# Side-chain swaps in an antibody Fv against a putative transcriptional regulator

The target was a putative transcriptional regulator from Lactobacillales.

Target sequence: MFPERLKSLRLEANLTQKQVAEKLNMSQPAYQSWESGKRKPGEETLNKFANFFSVSIDYLLGKTDNRKSDEINLSEFEILYRKTSKNLTEQQKKDLEEVLKEVLIERQKLIEEKKKTGWN

Starting Fv, numbered sequentially along each chain: VH: QVQLVQSGAEVKKPGSSVKVSCKASGYTPRLYSISWVRQAPGQGLEWIGGILVLFELANYNAKFQGRVTITVDKSTTTAYMELSSLRSEDTAVYFCARMNLETPYSGLDVWGQGTTVTVSS VL: DIQMTQSPSSLSASVGDRVTITCKASQSVSSDLAWYQQKPGKAPKFLIYAASYRASGVPDRFSGSGSGTDFTLTISSLQPEDFATYFCQQDYSDPYTFGQGTKLEIK

This is the structural model for those sequences.
């Protein structure tokens, strides 16, 4: 999945292997080794490609068909969890975690929409 | 527009109980708490306790543990605080206030108008 | 319980003055500190949360700062409507205690 998705993302961006390699400060043969599947990427390399193509690592690895992750701010999660988790049963803690994920995902989407429009 | 509307003033005798209501109108987030805060005449603010509405789970200031019960009716978006074994020092204005827990950095952002409880000896 | 101590307990100031009110916690509350304004006979009004963020509709002459144990509220140029009592509150650990209040009076 990774080599095929990497190639697809490059072609969609209308870039040559050389152009991607130059933008990521690597040699073109090194870049080709990722696209051909000769090498498995480490975490640093996955982060470089995810950032460059604006997709999640999970998308690159084929774990999802969604290009962007539904990532949440972990420090915000911890603040809300601390204020809400006192005296909960284990099942209530699981239910709370799911609600907090949904809330923080929606919050992140609203923040991103405001950035696109230039409004606070 | 969000509002918290509290029940009216109460005059009580020592040893009795009082139950104050706090109805939310307007937008209500999925995750919020209602706190109860009191203010004796000429005094500061004292946090009594609160309730996490999603789970109907109350927590209390230990000073009031055993005398106070906080509940919520989710179908009417109304919170209640009942204080028992009233004493003259319980004479105060009782406020309800909301914390919106859908934002990680928040405080008591909406307050009720207050309910005066007078305990006359 | 975390004790919150405000200074001063009261002060007199004139319209246009810069005013600073402090709040000290008996132990660290991180940045979990809110400020409220209260006028006689009224409920408190939400001013500042997380030590430094203004609540919706609060004028920019109000600012908050600090973390850990030492916090300040500053009003950069007093207006007639700012004469009130101000309370800090920690919301780090229950019971969510308030400072004793600072009464700001017109000179």
């Amino acid at each position: 999945m990774f080599p095929e998705r990497l190639k697809s993302l490059r072609l969609e961006a209308n870039l040559t292997q050389k152009q991607v390699a130059e933008k990521l400060n690597m040699s073109q043969p090194a870049y080709q080794s990722w696209e051909s599947g000769k090498r498995k990427p480490g975490e640093e390399t996955l982060n470089k490609f995810a950032n460059f193509f604006s997709v999640s690592i999970d998308y690159l690895l084929g774990k999802t068909d969604n290009r962007k992750s539904d990532e949440i701010n972990l420090s915000e999660f911890e603040i809300l969890y601390r204020k809400t988790s006192k005296n909960l049963t284990e099942q209530q803690k699981k239910d709370l975690e799911e609600v907090l994920k949904e809330v923080l995902i929606e919050r992140q989407k609203l923040i991103e929409e405001k950035k696109k429009t230039g409004w606070n | 527009q969000v509002q918290l509307v509290q029940s009216g003033a109460e005059v009580k005798k020592p040893g009795s109980s009082v139950k104050v209501s706090c109805k939310a109108s307007g937008y209500t987030p999925r995750l919020y708490s209602i706190s109860w805060v009191r203010q004796a005449p000429g005094q500061g603010l004292e946090w009594i306790g609160g309730i996490l509405v999603l789970f109907e789970l109350a927590n209390y200031n230990a000073k009031f543990q055993g005398r106070v019960t906080i509940t919520v009716d989710k179908s009417t978006t109304t919170a209640y605080m009942e204080l028992s074994s009233l004493r003259s020092e319980d004479t105060a204005v009782y406020f309800c206030a909301r914390m919106n827990l859908e934002t990680p950095y928040s405080g008591l952002d909406v307050w009720g108008q207050g309910t005066t409880v007078t305990v006359s000896s | 319980d975390i004790q919150m101590t405000q200074s001063p307990s009261s002060l007199s100031a004139s319209v246009g003055d810069r005013v600073t009110i402090t709040c000290k916690a008996s132990q660290s509350v991180s940045s979990d500190l809110a400020w409220y304004q209260q006028k006689p006979g009224k409920a408190p009004k939400f001013l500042i949360y997380a030590a430094s963020y203004r609540a919706s509709g609060v004028p920019d002459r109000f600012s908050g700062s600090g973390s850990g144990t030492d916090f300040t509220l500053t009003i950069s140029s007093l207006q007639p409507e700012d004469f009130a009592t101000y309370f800090c509150q920690q919301d780090y650990s229950d019971p969510y205690t308030f400072g004793q209040g600072t009464k700001l009076e017109i000179k």

All structures and outcomes were computed rather than measured, with each swap judged by how a structure prediction model scored the interface.

1. Swapping heavy phenylalanine 55 to valine, in CDR-H2, was predicted to weaken binding relative to the start. The ring had rested against target Leu88, Gln92, Asp95 and Leu96, whereas the mutant could not be placed reliably. Valine was probably too short to cover that patch.

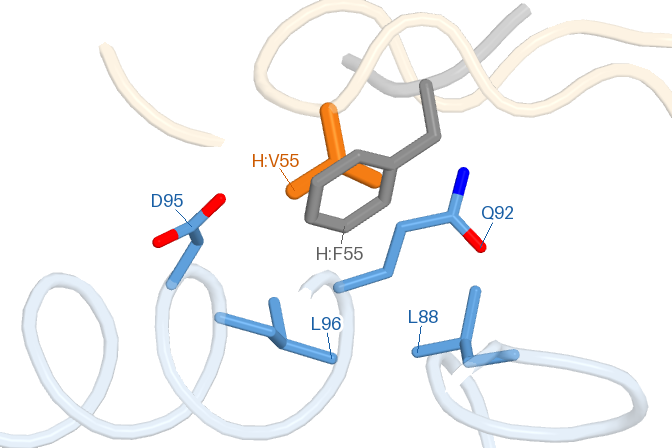
Heavy phenylalanine 55 to valine near target Leu88, Gln92, Asp95 and Leu96, with the old side chain gray, the new one orange and target residues blue. The close-ups each come from a single predicted structure, whose polar contacts are dashed; a bond that most other predictions lack is treated as absent in the text.

2. Predicted affinity was also lower after swapping light aspartate 94 to asparagine in CDR-L3. Aspartate had formed a salt bridge with target Lys86. The mutant's geometry was uncertain, but since asparagine is similar in size and neutral, the lost charge was the likely cause.

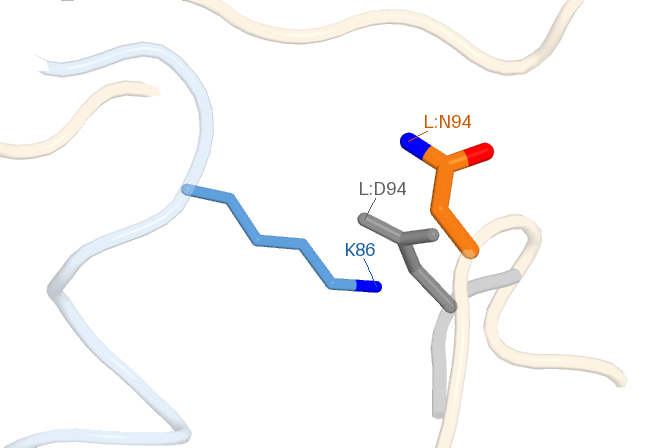
Light aspartate 94 to asparagine beside target Lys86.

3. Heavy serine 106 to arginine, in CDR-H3, left predicted affinity about the same. Serine had only grazed target Lys83, while arginine lay against it. Gains elsewhere, including a salt bridge from light Asp32 to that lysine, may have been offset by lost packing on target Ile79, Thr84 and Leu88. The start remained the running best.

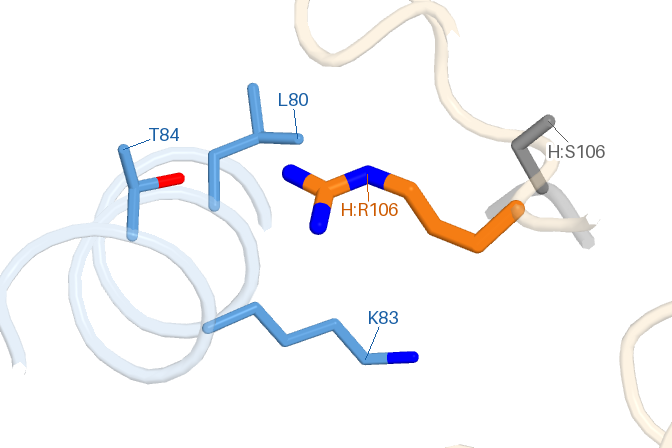
Heavy serine 106 to arginine with target Leu80, Lys83 and Thr84.

4. Heavy phenylalanine 55 to tyrosine was computed to be favorable. Tyrosine preserved the ring's packing and added hydrogen bonds to target Asp95 and the backbone of target Leu96. Nearby, heavy Asn59 gained a hydrogen bond to target Asn87. A ring bearing a hydroxyl appeared to suit this partly hydrophobic, partly polar patch, and the mutant became the running best.

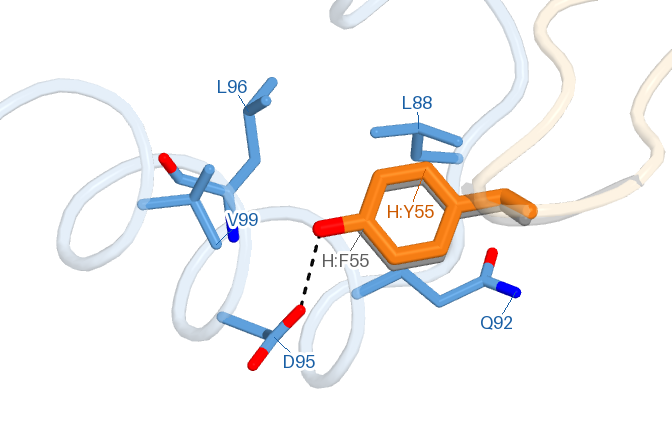
Heavy phenylalanine 55 to tyrosine among target Leu88, Gln92, Asp95, Leu96 and Val99.

5. A CDR-H2 mutant combining heavy leucine 52 to isoleucine with heavy tyrosine 55 to phenylalanine was far inferior by the score and was dropped. Leucine had contacted target Thr84, and no dependable arrangement emerged for the mutant. Removing the tyrosine hydroxyl probably contributed, while the effect of isoleucine's different branching could not be separated out.

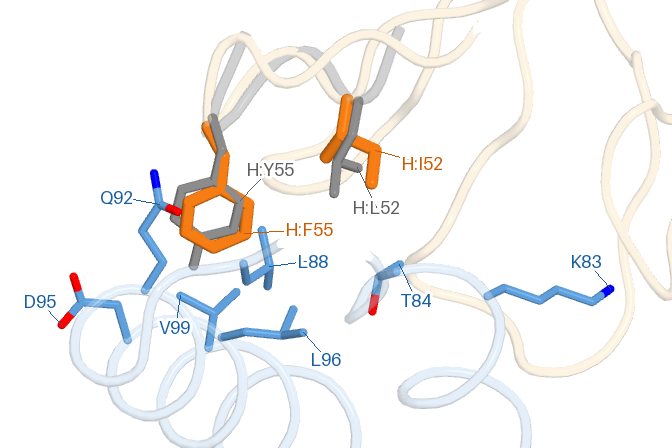
Heavy leucine 52 to isoleucine and tyrosine 55 to phenylalanine, with target residues including Thr84, Leu88, Asp95 and Leu96.

6. Together, heavy glutamate 102 to leucine in CDR-H3 and light aspartate 91 to glutamate in CDR-L3 were predicted to weaken binding greatly. Heavy Glu102 had leaned on target Val103, and light Asp91 had formed a salt bridge with target Lys83. Without a trustworthy structure, neither swap could be singled out, and the pair was set aside.

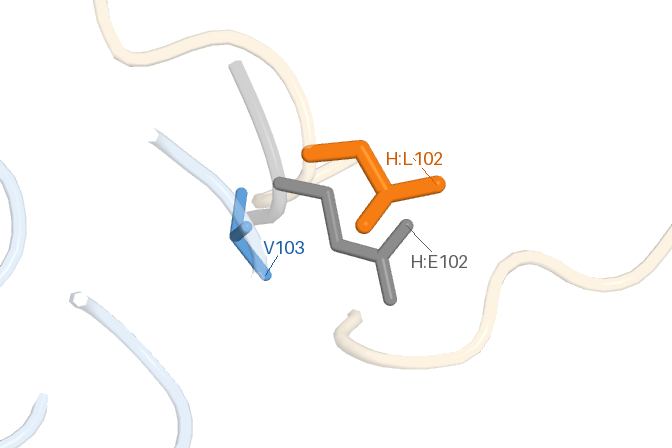
Heavy glutamate 102 to leucine next to target Val103.

7. With light aspartate 32 to tryptophan, in CDR-L1, predicted affinity was much lower. Aspartate had paired with the positive charge of target Arg82. The model could not settle the mutant's position, but a bulky, neutral ring presumably made a poor substitute for that salt bridge.

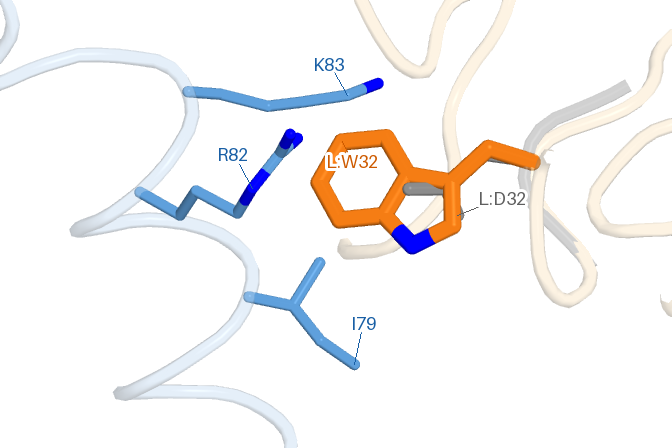
Light aspartate 32 to tryptophan near target Ile79, Arg82 and Lys83.

8. Heavy leucine 101 to tyrosine in CDR-H3, combined with light aspartate 91 to glutamate, was predicted to strengthen binding. Tyrosine kept leucine's contacts with target Lys83 and Thr84 and also reached target Leu80. Light Glu91 only brushed target Lys83, whose salt bridge passed to light Asp32. Heavy Leu31 picked up target Leu100, while heavy Asn59 lost its hydrogen bond. Either broader packing or rearranged charge pairing could have helped, and both swaps entered the running best.

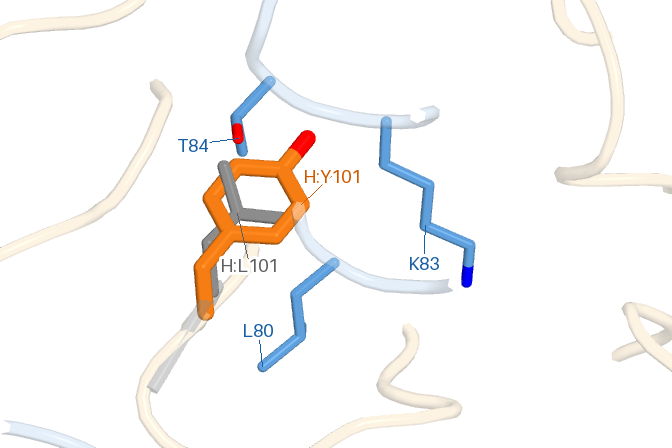
Heavy leucine 101 to tyrosine against target Leu80, Lys83 and Thr84.

9. Heavy leucine 31 to glycine, in CDR-H1, was computed to be strongly unfavorable. Leucine had nestled against target Thr84, Leu96 and Leu100, and the mutant had no reliable placement. Glycine probably left this largely hydrophobic surface uncovered and may also have loosened the loop.

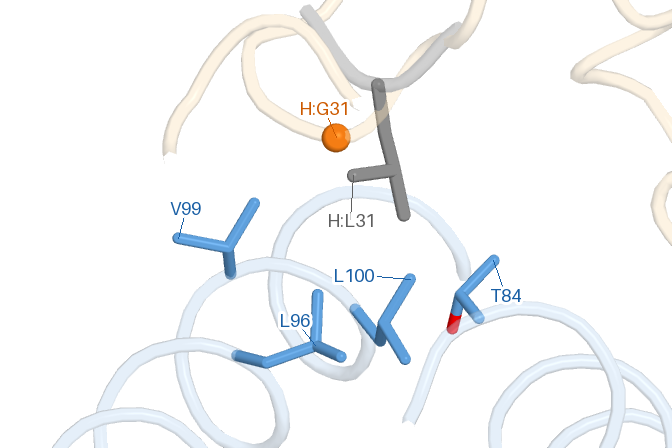
Heavy leucine 31 to glycine with target Thr84, Leu96, Val99 and Leu100.

10. The mutant carrying heavy leucine 57 to valine, in CDR-H2, was superior by the score and became the running best. Valine touched target Asn87 and Leu88 just as leucine had, so its own contacts did not explain the gain. Heavy Asn59 recovered its hydrogen bond to target Asn87, perhaps because a smaller neighbor let the loop fit more closely.

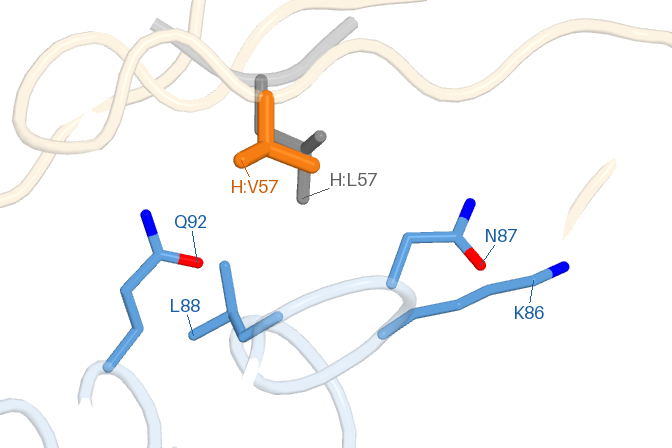
Heavy leucine 57 to valine beside target Lys86, Asn87, Leu88 and Gln92.

11. Returning heavy tyrosine 101 to leucine was computed to be about neutral. Leucine gave up target Leu80 but held target Lys83 and Thr84, while heavy Pro104 gained contact with target Ile79. The ring thus seemed dispensable here, suggesting that light Glu91 may have mattered in the eighth mutant. The running best kept tyrosine.

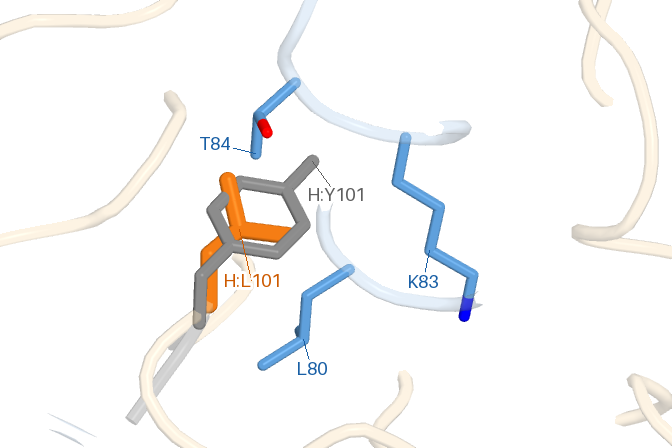
Heavy tyrosine 101 to leucine near target Leu80, Lys83 and Thr84.

12. Predicted affinity was far lower for heavy tyrosine 55 to arginine. Of the ring's partners, arginine retained only target Leu88, and the hydrogen bonds to target Asp95 and Leu96 disappeared. Target Asn87 bonded to the backbone of heavy Ala58 instead of heavy Asn59. No salt bridge formed with target Asp95, so a flexible, positive side chain apparently could not replace the ring's fit.

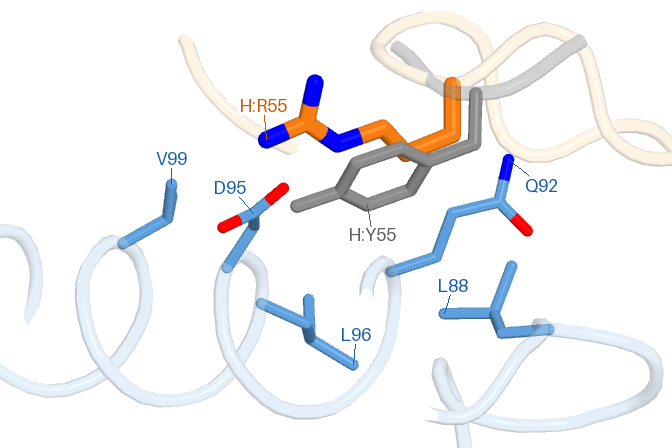
Heavy tyrosine 55 to arginine among target Leu88, Gln92, Asp95, Leu96 and Val99.

13. Pairing heavy tyrosine 101 to tryptophan with light aspartate 32 to tryptophan was predicted to weaken binding. Heavy Trp101 did not reach target Leu80. Light Trp32 lay against target Ile79 and Lys83 but forfeited the salt bridges to target Arg82 and Lys83, although light Glu91 gained a backbone hydrogen bond with that lysine. Lost charge pairing would fit the seventh mutant too, but either swap could have contributed.

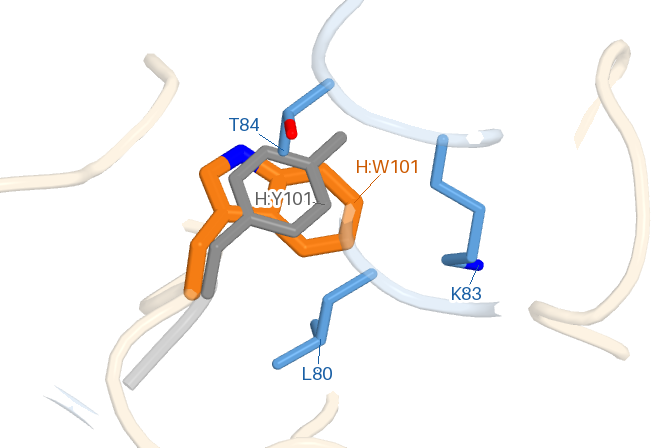
Heavy tyrosine 101 to tryptophan with target Leu80, Lys83 and Thr84.

14. Heavy leucine 31 to phenylalanine plus heavy tyrosine 55 to aspartate was far inferior by the score. Leucine had covered target Leu96 and Leu100, adjoining the tyrosine's patch, and the new contacts could not be assigned with confidence. Replacing the ring with a negative charge near target Asp95 was a plausible cause, leaving phenylalanine's own effect unknown.

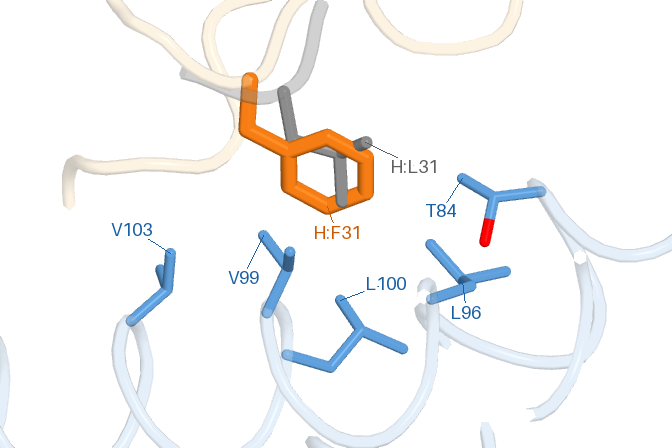
Heavy leucine 31 to phenylalanine near target Thr84, Leu96, Val99, Leu100 and Val103.

15. Swapping heavy tyrosine 55 to isoleucine was computed to be highly unfavorable. The tyrosine's packing and hydrogen bonds gave way to an uncertain binding geometry. As with valine, hydrophobicity alone seemed insufficient without the reach and flat face of a ring.

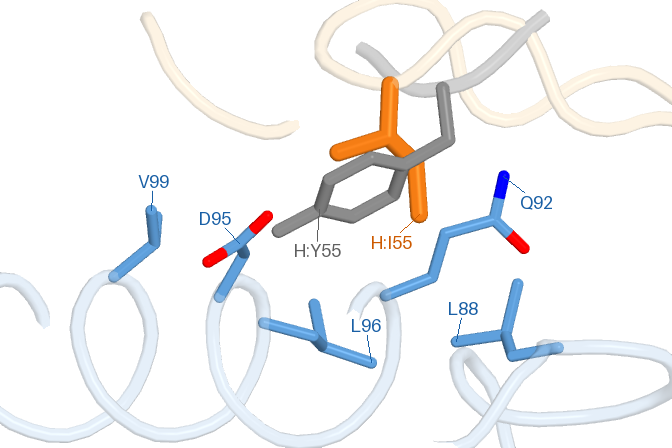
Heavy tyrosine 55 to isoleucine beside target Leu88, Gln92, Asp95, Leu96 and Val99.

16. Heavy asparagine 59 to threonine, in CDR-H2, was roughly level with the running best by the score and was not kept. Threonine traded the hydrogen bond to target Asn87 for packing against target Lys86. The backbone of heavy Ala58 bonded to target Asn87 instead, which may have compensated.

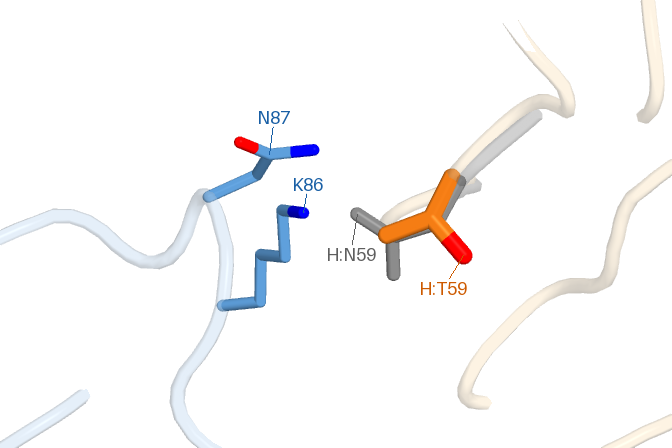
Heavy asparagine 59 to threonine with target Lys86 and Asn87.

17. Heavy tyrosine 55 to glutamate was predicted to weaken binding sharply. Glutamate still met target Leu88 and Gln92 but lost target Leu96 and the tyrosine's hydrogen bonds. Its negative charge also sat close to target Asp95, probably adding repulsion to the poorer packing.

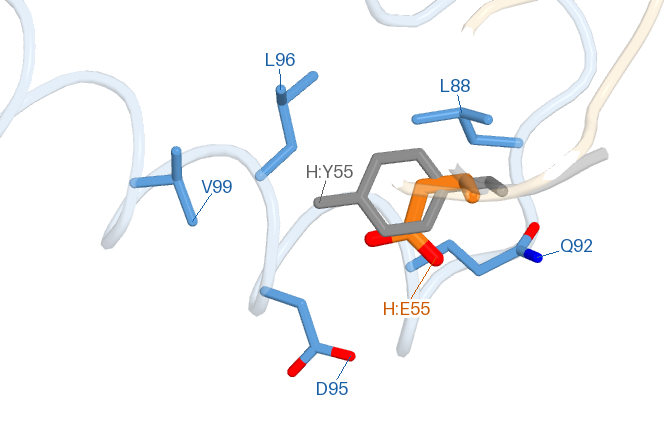
Heavy tyrosine 55 to glutamate among target Leu88, Gln92, Asp95, Leu96 and Val99.

The tenth mutant was the overall best, differing from the start by heavy Tyr55, Val57 and Tyr101 and light Glu91. It was far superior to the start by the score, and its interface was predicted with moderate confidence.

Final Fv: VH: QVQLVQSGAEVKKPGSSVKVSCKASGYTPRLYSISWVRQAPGQGLEWIGGILVLYEVANYNAKFQGRVTITVDKSTTTAYMELSSLRSEDTAVYFCARMNYETPYSGLDVWGQGTTVTVSS VL: DIQMTQSPSSLSASVGDRVTITCKASQSVSSDLAWYQQKPGKAPKFLIYAASYRASGVPDRFSGSGSGTDFTLTISSLQPEDFATYFCQQEYSDPYTFGQGTKLEIK

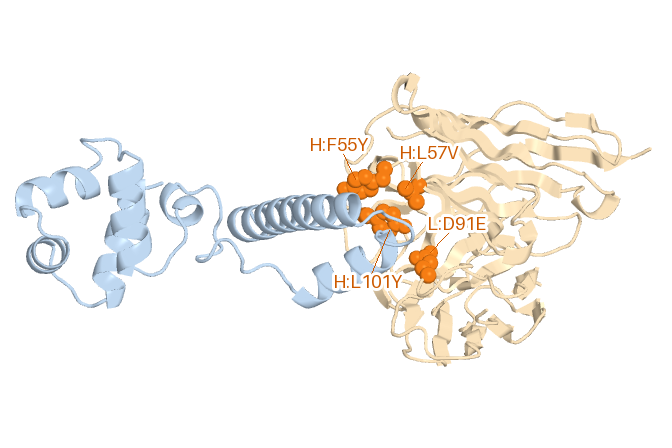
The whole final complex, with the target pale blue, the binder pale orange and side chains that differ from the start as orange spheres.

Against this target, the predictions most clearly favored tyrosine at heavy 55, where it packed on target Leu88, Gln92, Asp95 and Leu96 and supplied hydrogen bonds. Around it, they favored leucine at heavy 31, over target Leu96 and Leu100, and a compact valine at heavy 57. On the light chain, they favored aspartates at 32 and 94, facing target Arg82, Lys83 and Lys86. Light Glu91 belonged to the best design but was never tested alone.

The predictions tolerated leucine or tyrosine at heavy 101, asparagine or threonine at heavy 59, and serine or arginine at heavy 106. They disfavored aliphatic or charged residues at heavy 55, glycine at heavy 31, and neutral replacements for the light-chain aspartates facing the target's basic stretch.